Researcher: What is the target, and where is the site?

Modeller: It is a bacterial DUF5659 domain-containing protein, possibly just one domain of it. The site spans helical surface and neighbouring loops.

Researcher: Here is the target sequence: MHPKTYETSDLDLSAVLMTAGVSLLDAYRNGDNRTTFSFDDAQECCEVIRRGYVAGTLSQPSCALLRNLRSLKWRLHQL

And the starting nanobody, numbered sequentially along its chain: QVQLVESGGGSVQAGGSLRLSCAASGNTSSLHAMGWFRQGPGKEREGVASILINLSVSYYTDSVKGRFTISQDNAKNTIYLQMNSLKPEDTAMYFCAGARRGLRWPFDPDDYDYWGRGTQVTVSS

Predicted starting complex, target first:
Amino acid sequence: MHPKTYETSDLDLSAVLMTAGVSLLDAYRNGDNRTTFSFDDAQECCEVIRRGYVAGTLSQPSCALLRNLRSLKWRLHQL
Amino acid sequence: QVQLVESGGGSVQAGGSLRLSCAASGNTSSLHAMGWFRQGPGKEREGVASILINLSVSYYTDSVKGRFTISQDNAKNTIYLQMNSLKPEDTAMYFCAGARRGLRWPFDPDDYDYWGRGTQVTVSS
């Protein structure tokens, strides 16, 4: 059995996942110099979170979301 | 097996508030999500609000955003629906639903395995 992970290069979606409580496992640059964020998806929830975010049905605390987004942007500048 | 029992329905004038509760019992550790659906007179059943268990994630259909709040009690396997600024259009039988598997869509009834019997909410103008 392989660990369930969810990967995305979308910075905004990554902040949404972190705000939802999904654990960020890794951030790394791939061969085209874009950053990929890898999340623990053992609960198989990342896709429904993405769909709710895209559809506009997802609700999250705005302060936490903005804080996580700023934190991710800072990490990107440190890579 | 999971059993879901709703409570808190009733009649209220437009502009009023109600709070629905849904208590889950049985093998509740298998639940990944819970939610509220409603079916009004002559209408198809629609999703209202959903929550992913033990995550900071909730979803709302557009017609209830800003008026309804879903929440959960982490210790009691219970979810709530606080309904404020009620409108006659909110009149419906409200059903609690629970999902054993991860949702593919927040408001797809086919993703939910368990259903309560429903509680009636009636909003008079």

Modeller: The structures and binding outcomes all come from computation, with nothing measured. That nanobody, our first incumbent, has no reliably predicted binding position.

Researcher: Rank Leu103Tyr, in CDR3, against it. Which binds more strongly?

Modeller: The incumbent, by prediction. Neither design docks convincingly, so contacts cannot explain why the larger aromatic side chain fares worse.

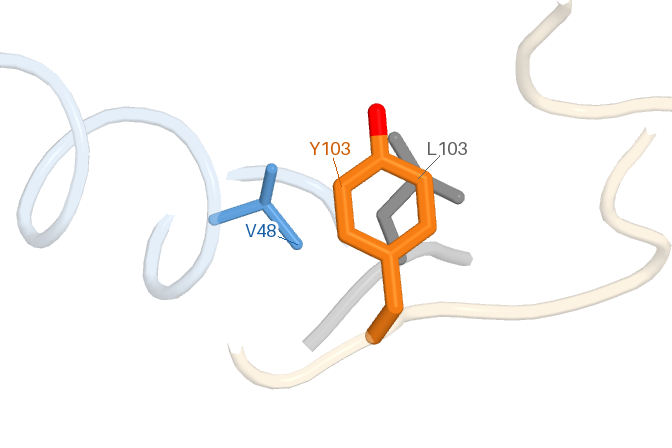
Leu103Tyr near target Val48, with the old side chain gray, the new one orange and target residues blue. Each close-up shows one of several predicted models, with close polar atoms joined by dashes; the text follows the consensus of the predictions, so the two can differ.

Researcher: Does Pro106Glu, also in CDR3, bind less well than the incumbent?

Modeller: No, it is predicted to bind better and becomes the incumbent. A credible pose emerges, with Glu106 hydrogen-bonded to target Thr57. Proline's side chain cannot make that bond, though releasing its backbone constraint may also help.

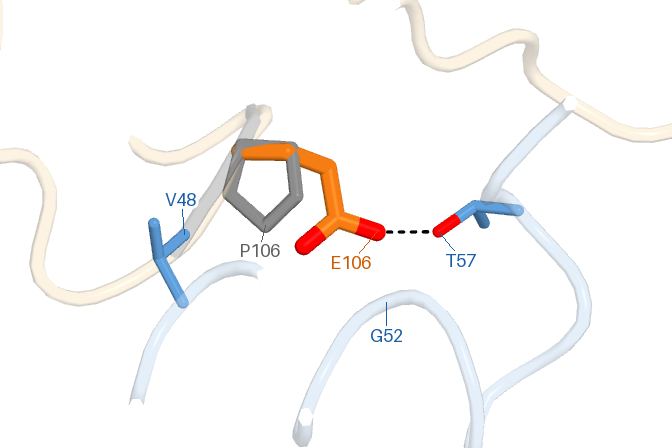
Pro106Glu with target Val48, Gly52 and Thr57.

Researcher: Should Tyr59Leu, in CDR2, go into affinity maturation?

Modeller: No, it is expected to undermine binding. Tyr59 lies against target Val48, Gly52, Thr57 and Leu58, and hydrogen-bonds to the target backbone at Val48 and Ile49. With leucine the pose becomes uncertain, perhaps because a branched chain cannot cover that surface as a flat ring does.

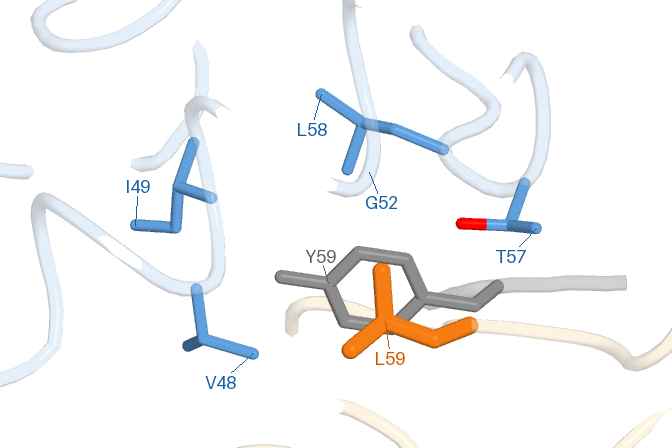
Tyr59Leu with target Val48, Ile49, Gly52, Thr57 and Leu58.

Researcher: I'm thinking about Leu103Ile. Worth it?

Modeller: Not for binding; little change is expected, so Leu103 stays. Both isomers rest against target Val48, suggesting either greasy shape suits it. Binder Ser56 gains contact with target Ala20, without evident benefit.

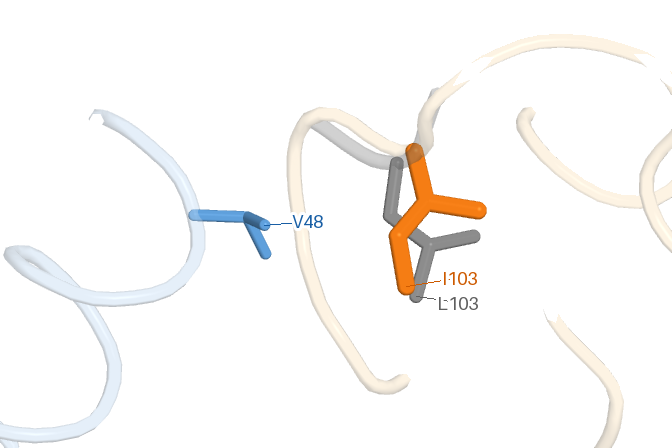
Leu103Ile beside target Val48.

Researcher: Which ranks higher, Glu106Leu or the incumbent?

Modeller: The incumbent is predicted to bind far more strongly. Leucine cannot reproduce glutamate's hydrogen bond to target Thr57, and the candidate has no dependable pose. That alone does not establish that the bond is essential.

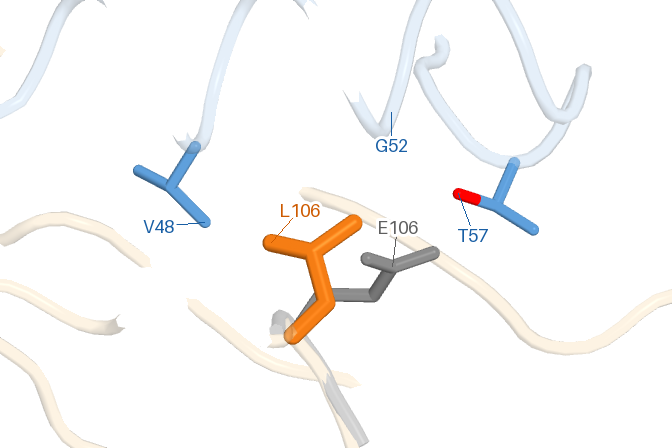
Glu106Leu with target Val48, Gly52 and Thr57.

Researcher: Does Glu106Tyr bind less well?

Modeller: Yes, far less well in the prediction. Tyrosine's hydroxyl could in principle replace glutamate as a partner for target Thr57, but no convincing complex forms. The bulky, rigid ring may be hard to accommodate.

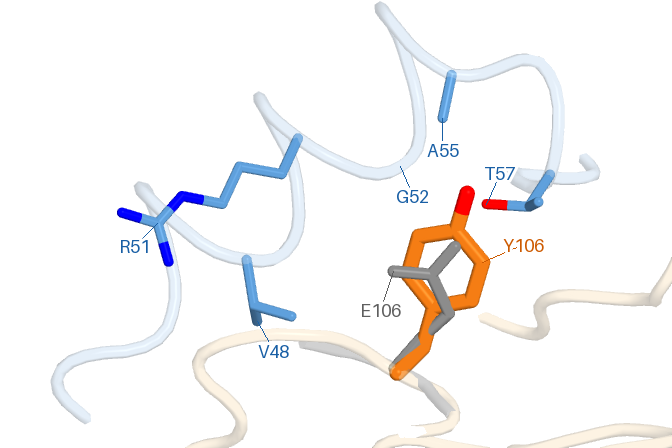
Glu106Tyr laid onto the earlier design's pose, with target Val48, Arg51, Gly52, Ala55 and Thr57.

Researcher: Should Tyr59Phe go forward?

Modeller: Yes, it greatly boosts predicted binding and becomes the incumbent. Removing the hydroxyl sacrifices the hydrogen bonds to the target backbone, but the ring keeps its packing partners and adds target Ile49. I infer that this largely nonpolar patch prefers a plain aromatic ring. The gain comes despite binder Leu55 leaving target Gly21 and binder Val57 leaving target Ile49.

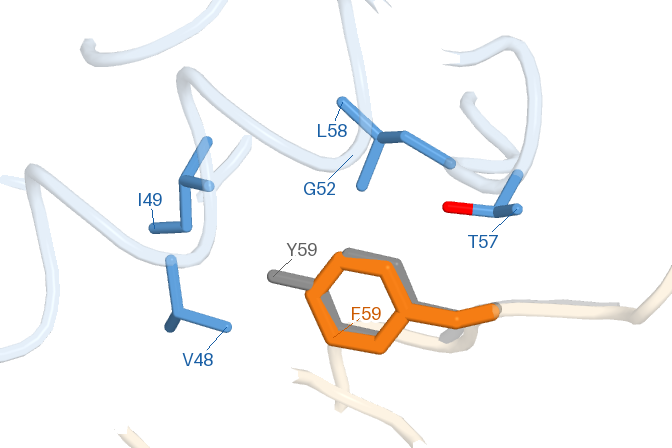
Tyr59Phe with target Val48, Ile49, Gly52, Thr57 and Leu58.

Researcher: Is Arg104Tyr, in CDR3, worth making?

Modeller: Probably not; binding is predicted to fall. Arg104 hydrogen-bonds through its backbone to target Arg51. Tyrosine keeps that link and adds both packing and further hydrogen bonding to the same residue, so the contacts do not explain the decline.

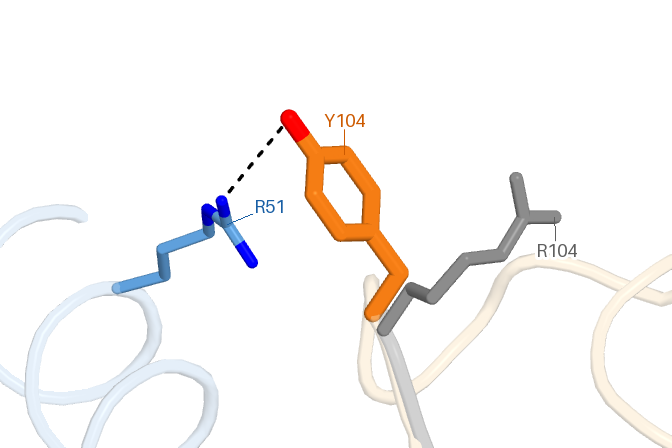
Arg104Tyr beside target Arg51.

Researcher: With Phe59 in the binder, how does Glu106Tyr rank?

Modeller: The incumbent is far stronger in the model. Glu106 now both touches and hydrogen-bonds to target Thr57, while the tyrosine candidate cannot be placed with confidence. The improved ring at binder position 59 apparently cannot compensate.

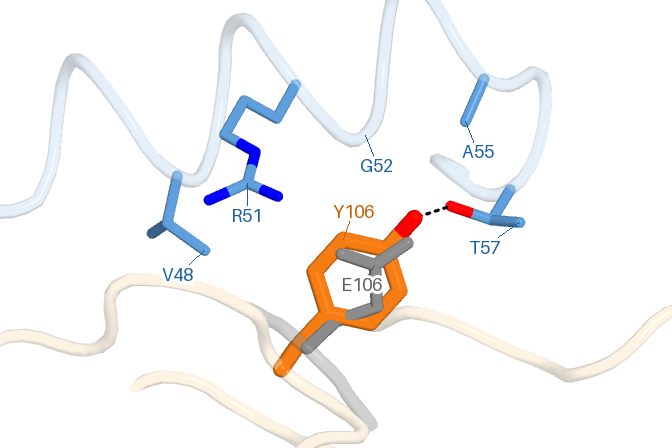
Glu106Tyr with target Val48, Arg51, Gly52, Ala55 and Thr57.

Researcher: Does Leu52Gly, in CDR2, weaken binding?

Modeller: Yes, sharply, according to the prediction. Leu52 nestles against target Ile49, and with glycine no trustworthy pose remains. Deleting the side chain removes a hydrophobic contact and may also loosen the loop.

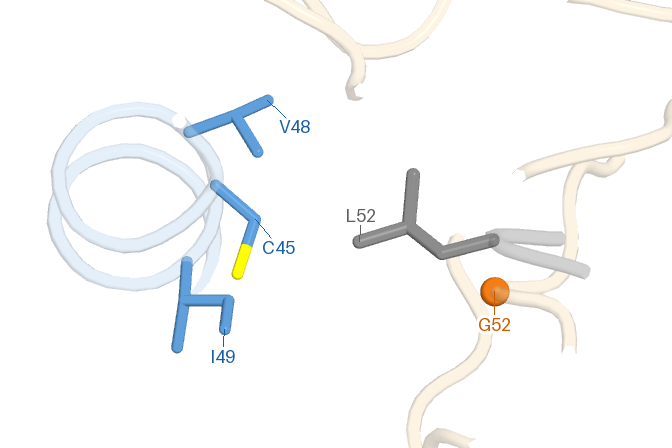
Leu52Gly with target Cys45, Val48 and Ile49.

Researcher: Should Ser58Lys, in CDR2, go into affinity maturation?

Modeller: Yes, it improves predicted binding and becomes the incumbent. Serine and lysine make the same backbone-to-backbone hydrogen bond with target Ser59. Nearby, binder Val57 regains target Ile49, while binder Leu55 loses target Cys45. Lysine adds no direct contact, so the benefit may be indirect, perhaps through how the loop sits.

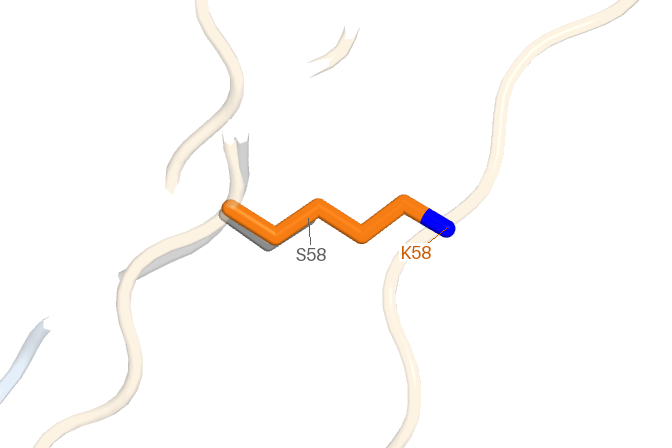
Ser58Lys, with no target residue close enough to be drawn.

Researcher: Now that the binder has Lys58, is Glu106Tyr worth it?

Modeller: No, a large drop is predicted. This time tyrosine has a defined position, hydrogen-bonding to target Thr57 as glutamate does and lying against target Val48, Gly52 and Thr57. However, binder Phe59 and Leu103 both lose target Val48. The ring seems to crowd out useful neighbours, and keeping the hydrogen bond is not enough.

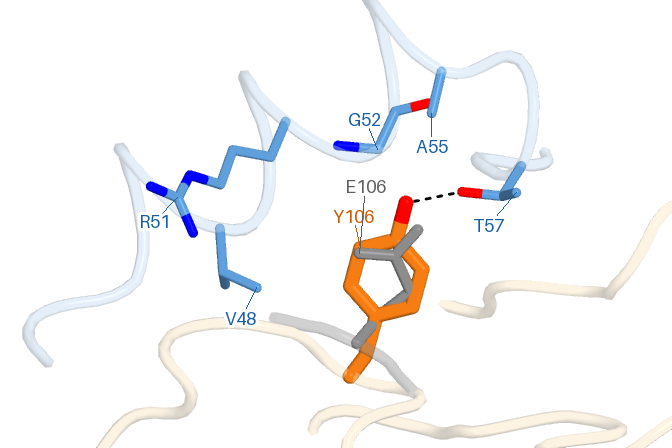
Glu106Tyr with target Val48, Arg51, Gly52, Ala55 and Thr57.

Researcher: Rank Arg104Trp against the incumbent.

Modeller: The incumbent's predicted binding is much stronger. Tryptophan retains the backbone bond to target Arg51 and reaches target Val48, while binder Leu52 and Leu55 pick up target Cys45. But binder Asn54 loses its hydrogen bond to target Gln43, binder Phe59 loses target Ile49, and binder Leu103 loses target Val48. Both aromatics at 104 fare poorly, and this larger one appears to disturb the wider interface.

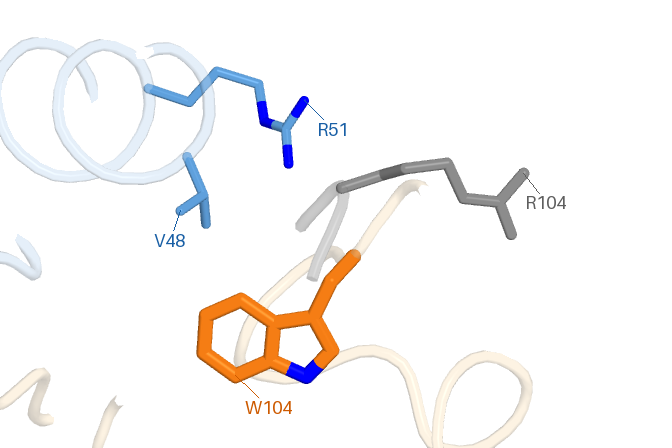
Arg104Trp with target Val48 and Arg51.

Researcher: Does Phe59Asn bind less well?

Modeller: Yes, computed binding is far weaker. Phenylalanine covers target Val48, Ile49, Gly52, Thr57 and Leu58, whereas small, polar asparagine leaves the pose unresolved. Together with the leucine result, this suggests that the patch needs a broad aromatic surface.

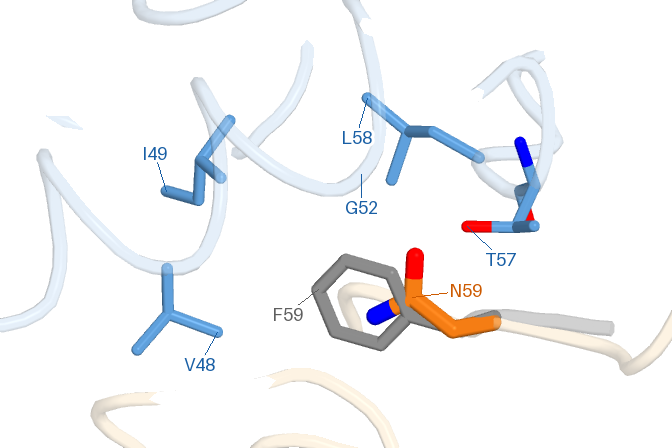
Phe59Asn with target Val48, Ile49, Gly52, Thr57 and Leu58.

Researcher: Should Glu106Ile go forward?

Modeller: It is optional; predicted binding is about the same, and Glu106 stays. Isoleucine trades the interactions with target Thr57 for packing on target Val48. Binder Leu52 also gains Val48, and binder Trp105 gains target Gly52 and Ala55, while binder Val57 loses target Ile49 and binder Phe59 loses Val48. Repacking may therefore offset the missing hydrogen bond. Leucine's poor showing came in an earlier background, so either shape or context could explain the difference.

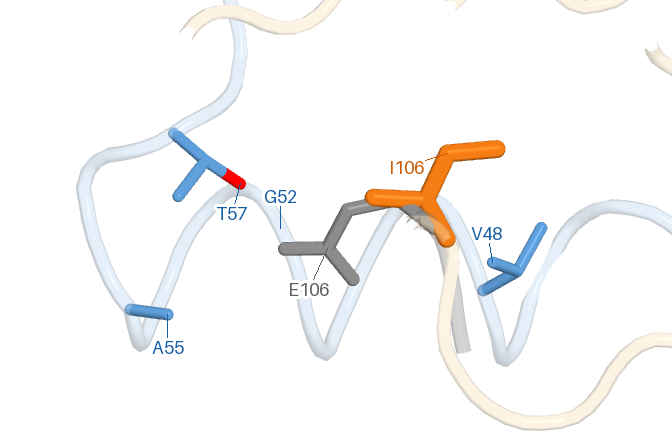
Glu106Ile with target Val48, Gly52, Ala55 and Thr57.

Researcher: What about Trp105Pro, in CDR3? Worth it?

Modeller: Not for binding; no real change is expected, so the incumbent stands. Tryptophan leans on target Arg51, while proline contacts target Val48, Arg51 and Gly52. Binder Leu52 gains target Cys45 and Val48, and binder Leu55 gains Cys45, but binder Glu106 loses hold of target Thr57. The gains and losses seem to cancel.

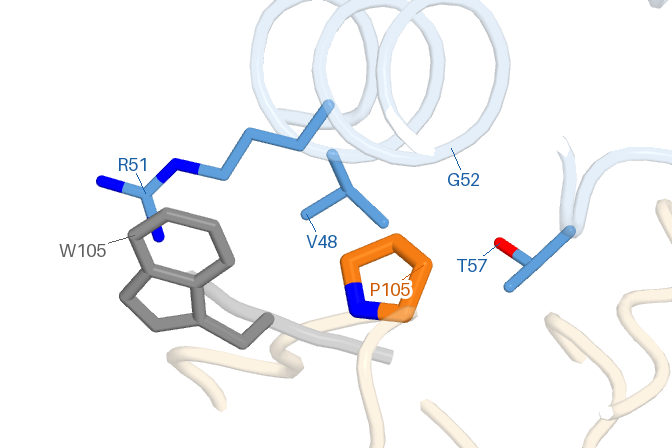
Trp105Pro, with the old binder laid onto the new pose, beside target Val48, Arg51, Gly52 and Thr57.

Researcher: Which binds more strongly, Trp105Met or the incumbent?

Modeller: Neither; they look equivalent in the prediction, and Trp105 stays. Methionine only grazes target Val48 and Arg51, so tryptophan's packing against Arg51 probably contributes little.

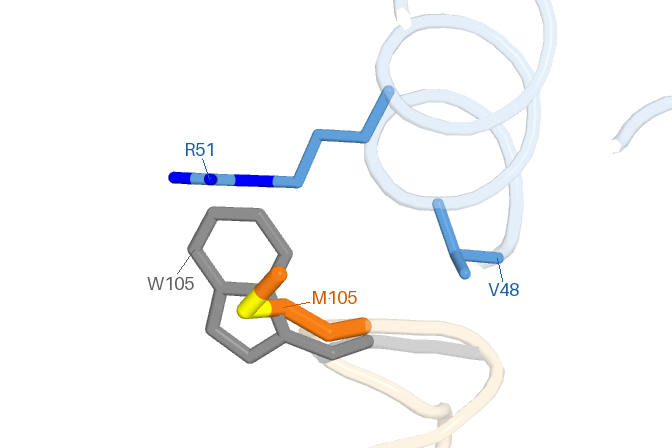
Trp105Met with target Val48 and Arg51.

Researcher: Which design is best overall?

Modeller: The one carrying Ser58Lys, Tyr59Phe and Pro106Glu. It has a confidently modelled interface and is predicted to bind far better than the start.

Its sequence is: QVQLVESGGGSVQAGGSLRLSCAASGNTSSLHAMGWFRQGPGKEREGVASILINLSVKFYTDSVKGRFTISQDNAKNTIYLQMNSLKPEDTAMYFCAGARRGLRWEFDPDDYDYWGRGTQVTVSS

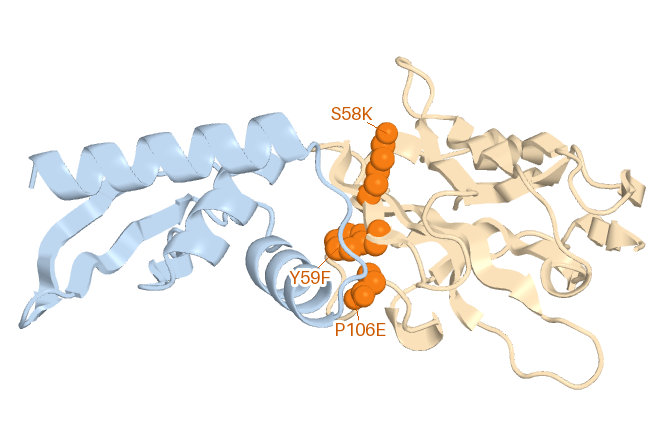
The final complex, with the target pale blue, the binder pale orange and side chains that differ from the start as orange spheres.

Researcher: So what does this target want from a binder?

Modeller: The predictions favor nonpolar coverage of target Val48, Ile49, Gly52, Thr57 and Leu58, best supplied by phenylalanine at binder position 59. Around it, they favor leucine at binder 52 against target Ile49, and leucine or isoleucine at binder 103 against target Val48.

Polar links border that core. The binder's Lys58 and framework Tyr60 pair backbone to backbone with target Ser59 and Thr57, respectively. Its Asn54 hydrogen-bonds to target Gln43, its Lys65 to the backbone of target Gly56, and its Arg104 backbone to target Arg51.

On the binder, the predictions prefer lysine to serine at 58 and arginine to aromatics at 104. Glutamate suits 106, with isoleucine comparable in the final background, and 105 tolerates quite different side chains. They disfavor glycine at 52, leucine or asparagine at 59, tyrosine at 103 or 106 and, in the backgrounds examined, proline or leucine at 106. Above all, avoid bulk that gains contacts of its own while displacing the packing around target Val48.